Biochemist: What surface does this nanobody cover on its target, the DUF4224 domain-containing protein from Pseudomonas syringae?

The target is: MDEIHFLSHEEVCTLTGAKTKAGQITVLKRNGIRHTIKRSGWPCVIASALTGEAVTTTTSGKPKWQPRLVG

The starting nanobody is: QVQLVESGGGLVQTGDSLRLSCAASGRTDSIKTMGWFRQAPGKERELVAAIIWIIGFTYYADFAKGRFTISRDNAKNMLYLRMSSLKPEDTAVYYCAAQGFLLIPRRAEYYDYWGQGTQVTVSS

A model of the two together, with the target as the first chain:
């Protein structure tokens, strides 16, 4: 992929299994998928966010944050 | 508890085509992403291609683009890799791999399930 490509609304619905703004955002966050929020409130996902480095923090099976250290 | 079994490897000549298959069984509902890795002697495993199962989103390593095609059969829980225009540098053990997040990790340590591998040898 050598060009910016956004997932369509239908693709995000299928990917997340959610039809609501909050539901989609929840699944995207749970899976560590980078996204932005459009003015309409719907998440916007670039195809490149589905690959690469962001996975290291979520594919270890758990979020890496430590509440007692960072808060 | 997911089992992955590869098949379709073998000895071929430069320029030939070959199709690898991976059968998934067990708790396959926990799998979100599947892919193919390869490992040549003395090298680390490297991602060849992967697919996010539910939406069919694919990723190809640069060396695979235009020559290899990843595909799936949902009904049979089968993953395929069709390799064409094979070169001696494609010689490696090819592994089927899977993991439970809706992402395509590029590094092997982030995949939870692995097959035993199938040897592909491309002679000049």
């Amino acid at each position: 992929m050598d060009e910016i490509h956004f997932l369509s609304h239908e693709e995000v619905c299928t990917l997340t299994g959610a039809k609501t703004k909050a539901g989609q955002i929840t699944v995207l966050k749970r899976n560590g998928i980078r996204h932005t929020i459009k003015r309409s409130g719907w998440p916007c996902v670039i195809a490149s966010a589905l690959t690469g480095e962001a996975v290291t923090t979520t594919t270890s099976g758990k979020p890496k944050w430590q509440p007692r250290l960072v808060g | 508890q997911v089992q992955l079994v590869e098949s379709g490897g073998g000895l071929v000549q430069t320029g030939d085509s070959l199709r690898l298959s991976c059968a998934a069984s067990g708790r396959t509902d926990s799998i979100k992403t599947m892919g193919w890795f390869r490992q040549a002697p003395g090298k680390e495993r490297e991602l060849v291609a992967a697919i996010i199962w539910i939406i069919g989103f694919t990723y190809y390593a640069d060396f695979a683009k235009g020559r290899f095609t990843i595909s799936r059969d949902n009904a049979k829980n089968m993953l395929y890799l069709r390799m064409s225009s094979l070169k001696p540098e494609d010689t490696a053990v090819y592994y089927c791999a899977a993991q439970g997040f809706l992402l395509i990790p590029r590094r092997a340590e982030y995949y939870d399930y692995w097959g035993q591998g199938t040897q592909v040898t491309v002679s000049s």

Structural biologist: A largely nonpolar patch of helices and loops around target Leu15, Ile33 and Leu50, plus nearby Asn31, covered by CDR2 and CDR3. Numbering is sequential along each chain. All structures and outcomes here are computed, not measured.

Biochemist: Nanobody Ile55 touches target Thr14 and Leu15, Leu103 meets target Ile33 and Leu50, and Arg106 meets target Gly52. Can you tell me whether I55L, L103I and R106H together improve or worsen binding?

Structural biologist: They are predicted to worsen it. No reliable pose emerges, so contacts cannot explain the loss.

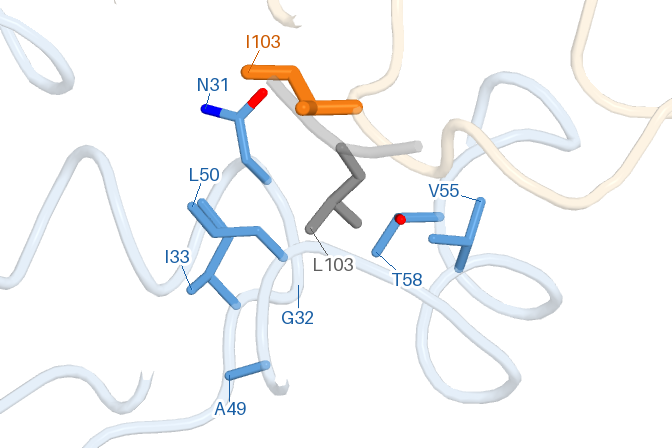
L103I overlaid on the earlier pose near target Ile33 and Leu50, with the old side chain gray, the new orange and target residues blue. Each close-up shows one of several predicted models, with close polar atoms joined by dashes; a bond that most other predictions lack is treated as absent in the text.

Biochemist: Does I55K with P105V weaken binding? Ile55 rests on target Thr14 and Leu15, while Pro105 has no steady partner.

Structural biologist: Yes, in the prediction it does. The placement is uncertain, but a charged lysine may suit target Leu15 poorly.

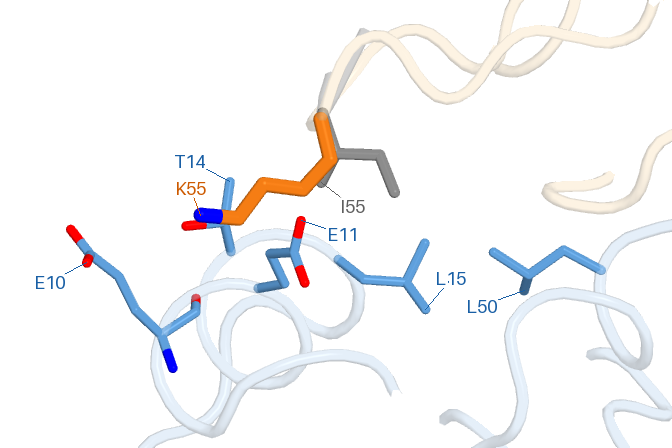
I55K overlaid on the earlier pose, near target Glu11, Thr14 and Leu15.

Biochemist: Ile54 only grazes target Thr14 and Leu15, and Pro105 holds nothing. What happens to binding with I54V and P105R?

Structural biologist: It likely goes up greatly, and this becomes the running best. The pose shifts and Val54 settles against target Leu15, while target Thr51 trades nanobody Phe57 for Leu103. Arg105 finds no steady partner. The smaller valine may seat better, though neither edit is isolated.

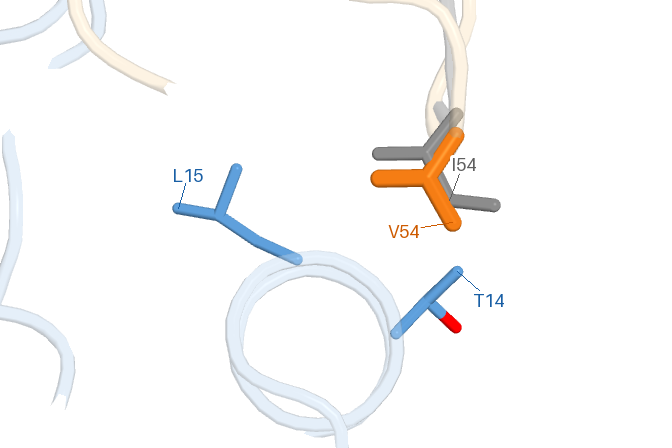
I54V beside target Thr14 and Leu15.

Biochemist: Building on that, do I55V and F101Y improve or worsen binding? Ile55 covers target Thr14 and Leu15, and Phe101 leans on target Asn31.

Structural biologist: They worsen predicted binding sharply, leaving no dependable pose. Valine may reach the helix less well, but the tyrosine's hydroxyl could also matter.

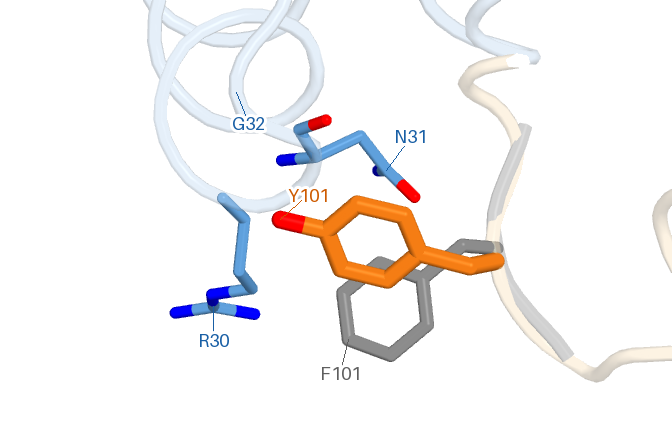
F101Y overlaid on the earlier pose, near target Arg30 and Asn31.

Biochemist: Phe57 lies against target Ala47 and Leu50. Leu102 touches target Leu15 and Asn31, and its backbone hydrogen-bonds to that asparagine. Does F57H with L102G weaken binding?

Structural biologist: Yes, a large loss is predicted. The nanobody cannot be placed confidently, plausibly because both edits remove hydrophobic surface and glycine loosens the loop.

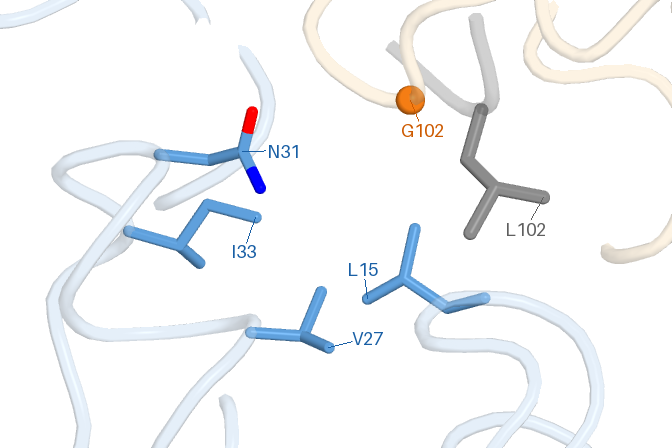
L102G among target Leu15, Val27, Asn31 and Ile33.

Biochemist: Ile104 touches target Thr51 and forms backbone-to-backbone hydrogen bonds with target Leu50 and Gly52. Arg107 brushes target Leu69. What happens in the I104M, R107D variant?

Structural biologist: Binding likely drops steeply. Met104 touches target Leu50 and Thr51 but loses the Gly52 bond, and Asp107 has no stable contact. The pose shifts, with CDR2 gaining target Leu7, Glu11 and Leu15 contacts and losing Ala47. The branched isoleucine may help keep its backbone extended for pairing, although the charge reversal could contribute.

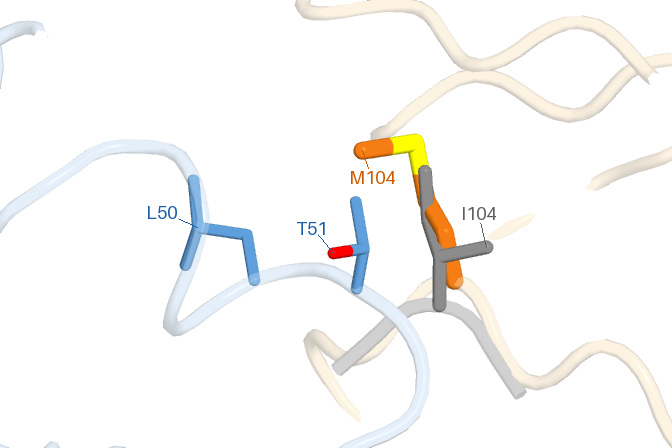
I104M beside target Leu50 and Thr51, with the old nanobody overlaid on the new pose.

Biochemist: Tyr59 rests on target Thr51, and Leu102 on target Leu15 and Asn31. Can you tell me whether Y59F with L102F improves or worsens binding?

Structural biologist: It worsens modelled binding. Both positions keep their contacts, and Phe102 adds target Val27, so the contacts offer no clear explanation.

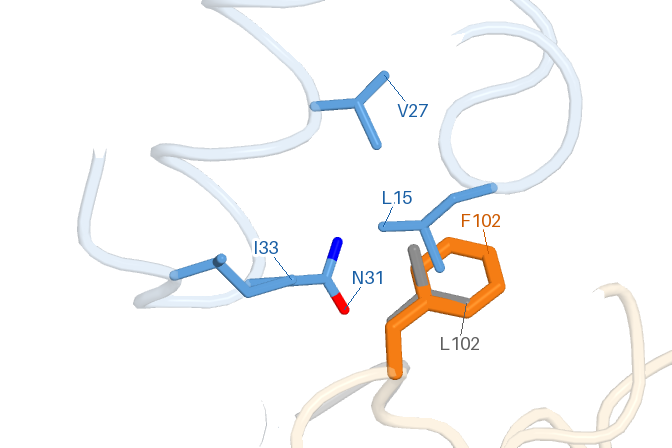
L102F among target Leu15, Val27, Asn31 and Ile33.

Biochemist: Do F101H and R107F weaken binding? Phe101 sits against target Asn31, and Arg107 skims target Leu69.

Structural biologist: Yes, they are expected to. In a shifted pose, His101 hardly reaches target Asn31 and Phe107 holds nothing steadily. The smaller, more polar histidine may cover the asparagine less well.

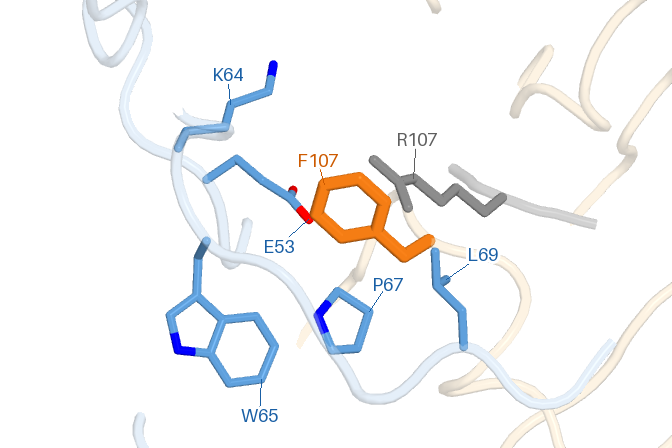
R107F with target Glu53, Trp65, Pro67 and Leu69.

Biochemist: Leu103 now contacts target Ile33, Leu50, Thr51 and Gly52, and Arg106 forms a salt bridge with target Glu53. What happens with L103I and R106I?

Structural biologist: Binding likely stays put, and the running best is unchanged. Ile103 keeps those contacts except target Gly52, while Ile106 loses the bridge. That suggests this salt bridge contributes little, as is common for exposed ones.

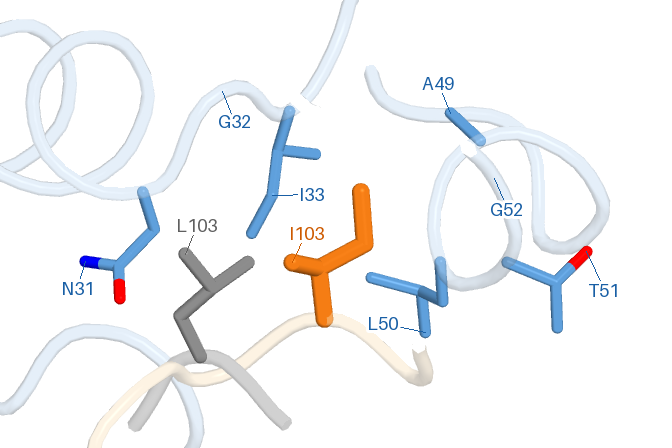
L103I near target Ile33, Leu50, Thr51 and Gly52.

Biochemist: Val54 presses on target Leu15, and Tyr110 currently has no steady contact. Do V54T and Y110Q improve or worsen binding?

Structural biologist: They worsen it greatly, by prediction. The pose moves, Thr54 only grazes target Thr14 and Leu15, and Gln110 stays unengaged. Threonine swaps a valine methyl for a hydroxyl, probably a poor trade beside leucine.

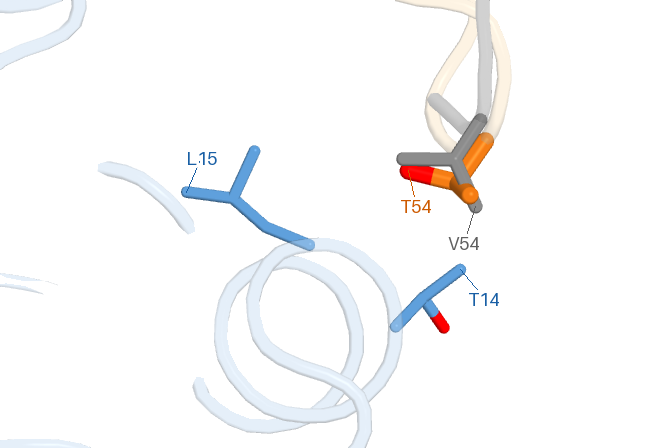
V54T beside target Thr14 and Leu15.

Biochemist: Does I55V with Y59N weaken binding, given that Ile55 covers target Thr14 and Leu15, and Tyr59 target Thr51?

Structural biologist: Yes, severely in the model, with no trustworthy pose. Both side chains shorten and may no longer reach their partners.

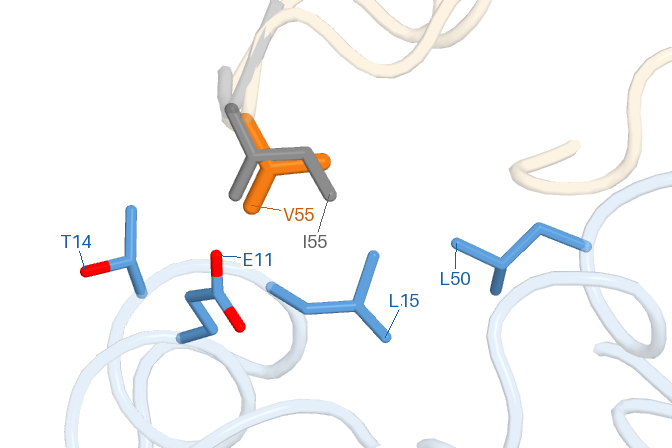
I55V near target Glu11, Thr14, Leu15 and Leu50.

Biochemist: What happens with V54W and Y59Q? Val54 meets target Leu15, and Tyr59 meets target Thr51.

Structural biologist: Binding likely falls a long way, and no convincing pose forms. Tryptophan may be too bulky here, while glutamine gives up aromatic packing.

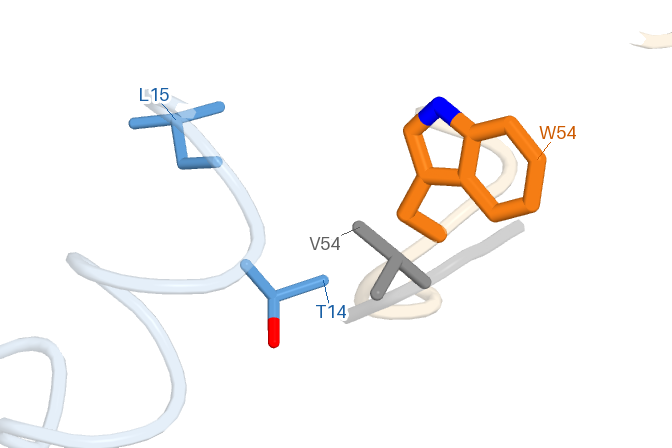
V54W beside target Thr14 and Leu15.

Biochemist: Leu103 nestles among target Ile33, Leu50, Thr51 and Gly52, whereas Tyr110 lacks a steady partner. Do L103Y and Y110R improve or worsen binding?

Structural biologist: They are predicted to worsen it greatly. The pose is unresolved, but tyrosine's long, polar-tipped ring may not fit the leucine's niche.

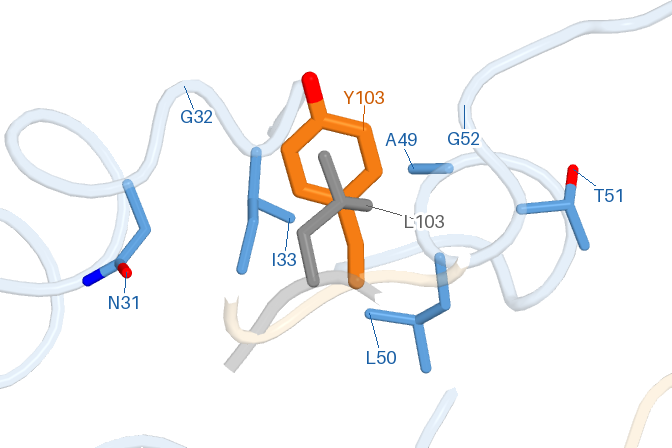
L103Y near target Ile33, Leu50, Thr51 and Gly52.

Biochemist: Ile52, Val54 and Phe101 touch target Leu50, Leu15 and Asn31, respectively. Do I52V, V54A and F101G weaken binding?

Structural biologist: Yes, computed binding declines. The nanobody shifts: its Val52 merely brushes target Leu15 and Leu50, its Ala54 moves onto target Thr14, and its Gly101 scarcely meets target Asn31. Trimming these side chains probably loosens the packing.

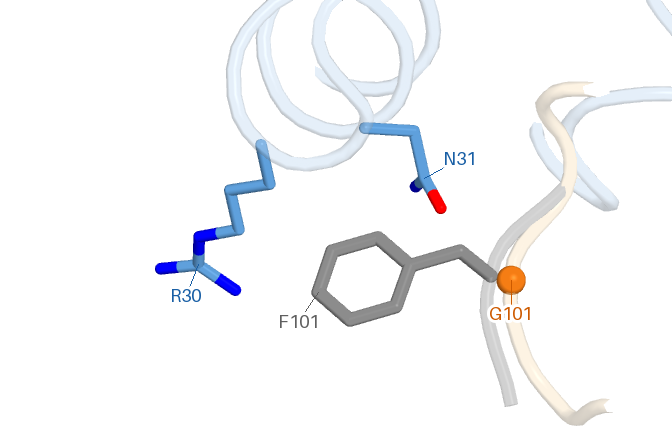
F101G beside target Arg30 and Asn31.

Biochemist: Phe57 covers target Ala47 and Leu50, and Leu102 target Leu15 and Asn31. What happens in the F57Y, L102F variant?

Structural biologist: Binding likely goes down sharply. Tyr57 adds a hydrogen bond to the target's Ala47 backbone and contact with its Thr51, Phe102 adds target Val27, and nanobody Leu103 loses target Gly52. These changes hardly explain the drop, but both L102F variants fare worse, hinting that leucine fits better.

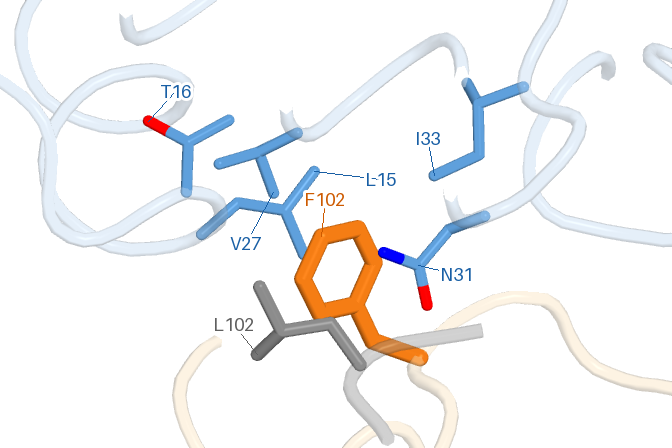
L102F among target Leu15, Thr16, Val27, Asn31 and Ile33.

Biochemist: Ile55 lies on target Thr14 and Leu15, and Arg106 pairs with target Glu53. Can you tell me whether I55L with R106H improves or worsens binding?

Structural biologist: It improves predicted binding and becomes the running best. Leu55 keeps both contacts and adds target Glu11, while His106 gives up the bridge and grazes target Thr51 and Gly52. The pose shifts, bringing nanobody Ile52, Phe57 and Leu103 onto target Leu15, Thr51 and Ala54, respectively. Leucine branches farther out and may fit the helix better. These edits fared worse alongside L103I in the starting design, so context seems to matter.

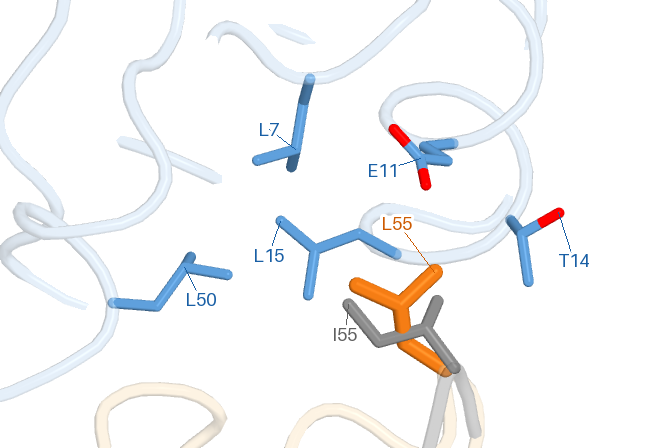
I55L near target Leu7, Glu11, Thr14 and Leu15.

Biochemist: Phe101 rests on target Asn31, while Arg105 and Arg107 skim target Gly52 and Glu53, respectively. Do F101M, R105Q and R107M weaken binding?

Structural biologist: Yes, they are expected to. Met101 still meets target Asn31, but Gln105 and Met107 have no lasting contacts. Losing the ring, or positive charge near target Glu53, could be responsible.

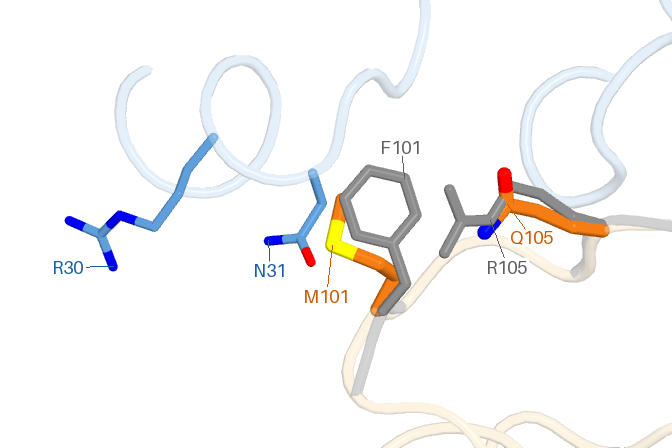
F101M and R105Q with target Arg30 and Asn31, the old nanobody overlaid on the new pose.

Biochemist: Gln99 and Asp112 have no steady partners, and Tyr110 brushes target Glu53. What happens with Q99Y, Y110K and D112T?

Structural biologist: Binding likely goes up, making this the running best. None of the new side chains holds the target, and nanobody Ile52 loses target Leu15. However, nanobody Arg105 now forms a salt bridge with target Glu53 and a hydrogen bond to the target's Gly52 backbone. The benefit may be indirect, through loop shape or a more positive CDR3.

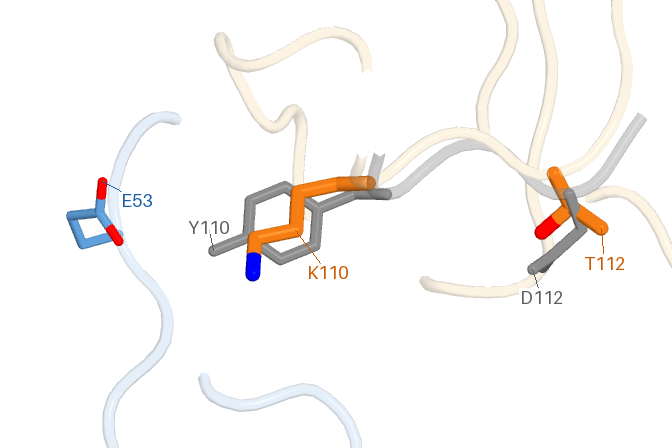
Y110K and D112T with target Glu53.

Biochemist: Leu55 covers target Glu11, Thr14 and Leu15, Phe57 meets target Ala47 and Leu50, and Arg107 grazes target Glu53. Do L55H, F57W and R107Y improve or worsen binding?

Structural biologist: They worsen modelled binding greatly, with no reliable placement. Histidine may be too polar for this patch, and tryptophan too large.

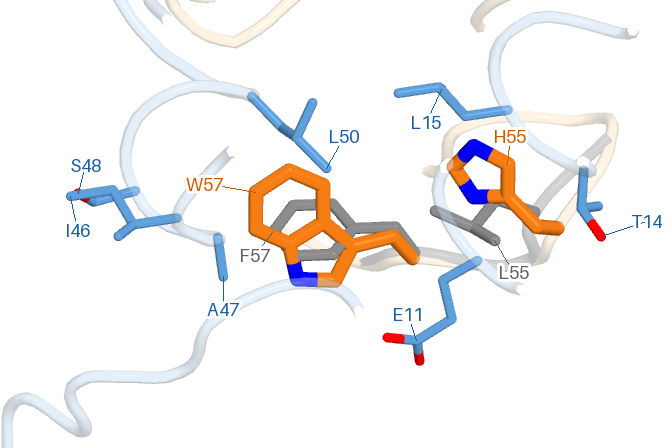
L55H and F57W overlaid on the earlier pose, near target Thr14, Leu15, Ala47 and Leu50.

Biochemist: Which design comes out best overall?

Structural biologist: The one carrying I54V, I55L, Q99Y, P105R, R106H, Y110K and D112T. Its interface is confidently modelled, and it is predicted to bind far better than the start.

Its sequence is: QVQLVESGGGLVQTGDSLRLSCAASGRTDSIKTMGWFRQAPGKERELVAAIIWVLGFTYYADFAKGRFTISRDNAKNMLYLRMSSLKPEDTAVYYCAAYGFLLIRHRAEKYTYWGQGTQVTVSS

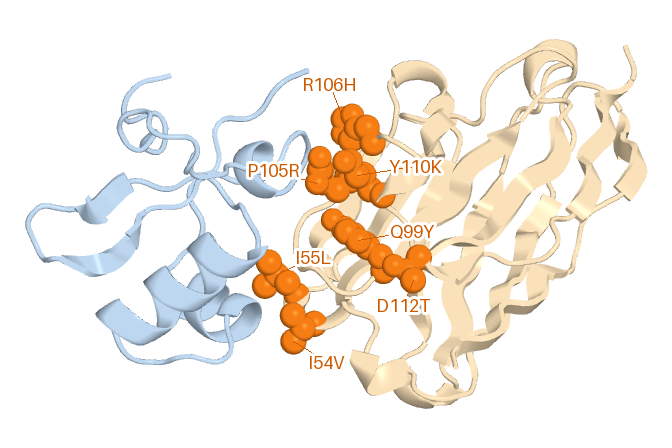
The final complex, with the target pale blue, the nanobody pale orange and the changed side chains as orange spheres.

Biochemist: So what does this target want from a binder?

Structural biologist: The predictions favor closely sized hydrophobic side chains. In CDR2, that means Val54 and Leu55 against the target's Leu15 helix, with Ile52, Phe57 and Tyr59 covering target Ala47, Leu50 and Thr51. In CDR3, they favor Phe101 and Leu102 at target Asn31, leucine or possibly isoleucine at 103 against target Ile33 and Leu50, Ile104 pairing with the target backbone, and Arg105 reaching target Glu53.

Because the edits came in groups, single-position lessons remain inferences. Still, the predictions disfavor polar replacements at nanobody positions 54, 55 and 57, large rings at 54, 102 and 103, and trimming the packing residues to alanine or glycine. Added contacts alone do not ensure better predicted binding.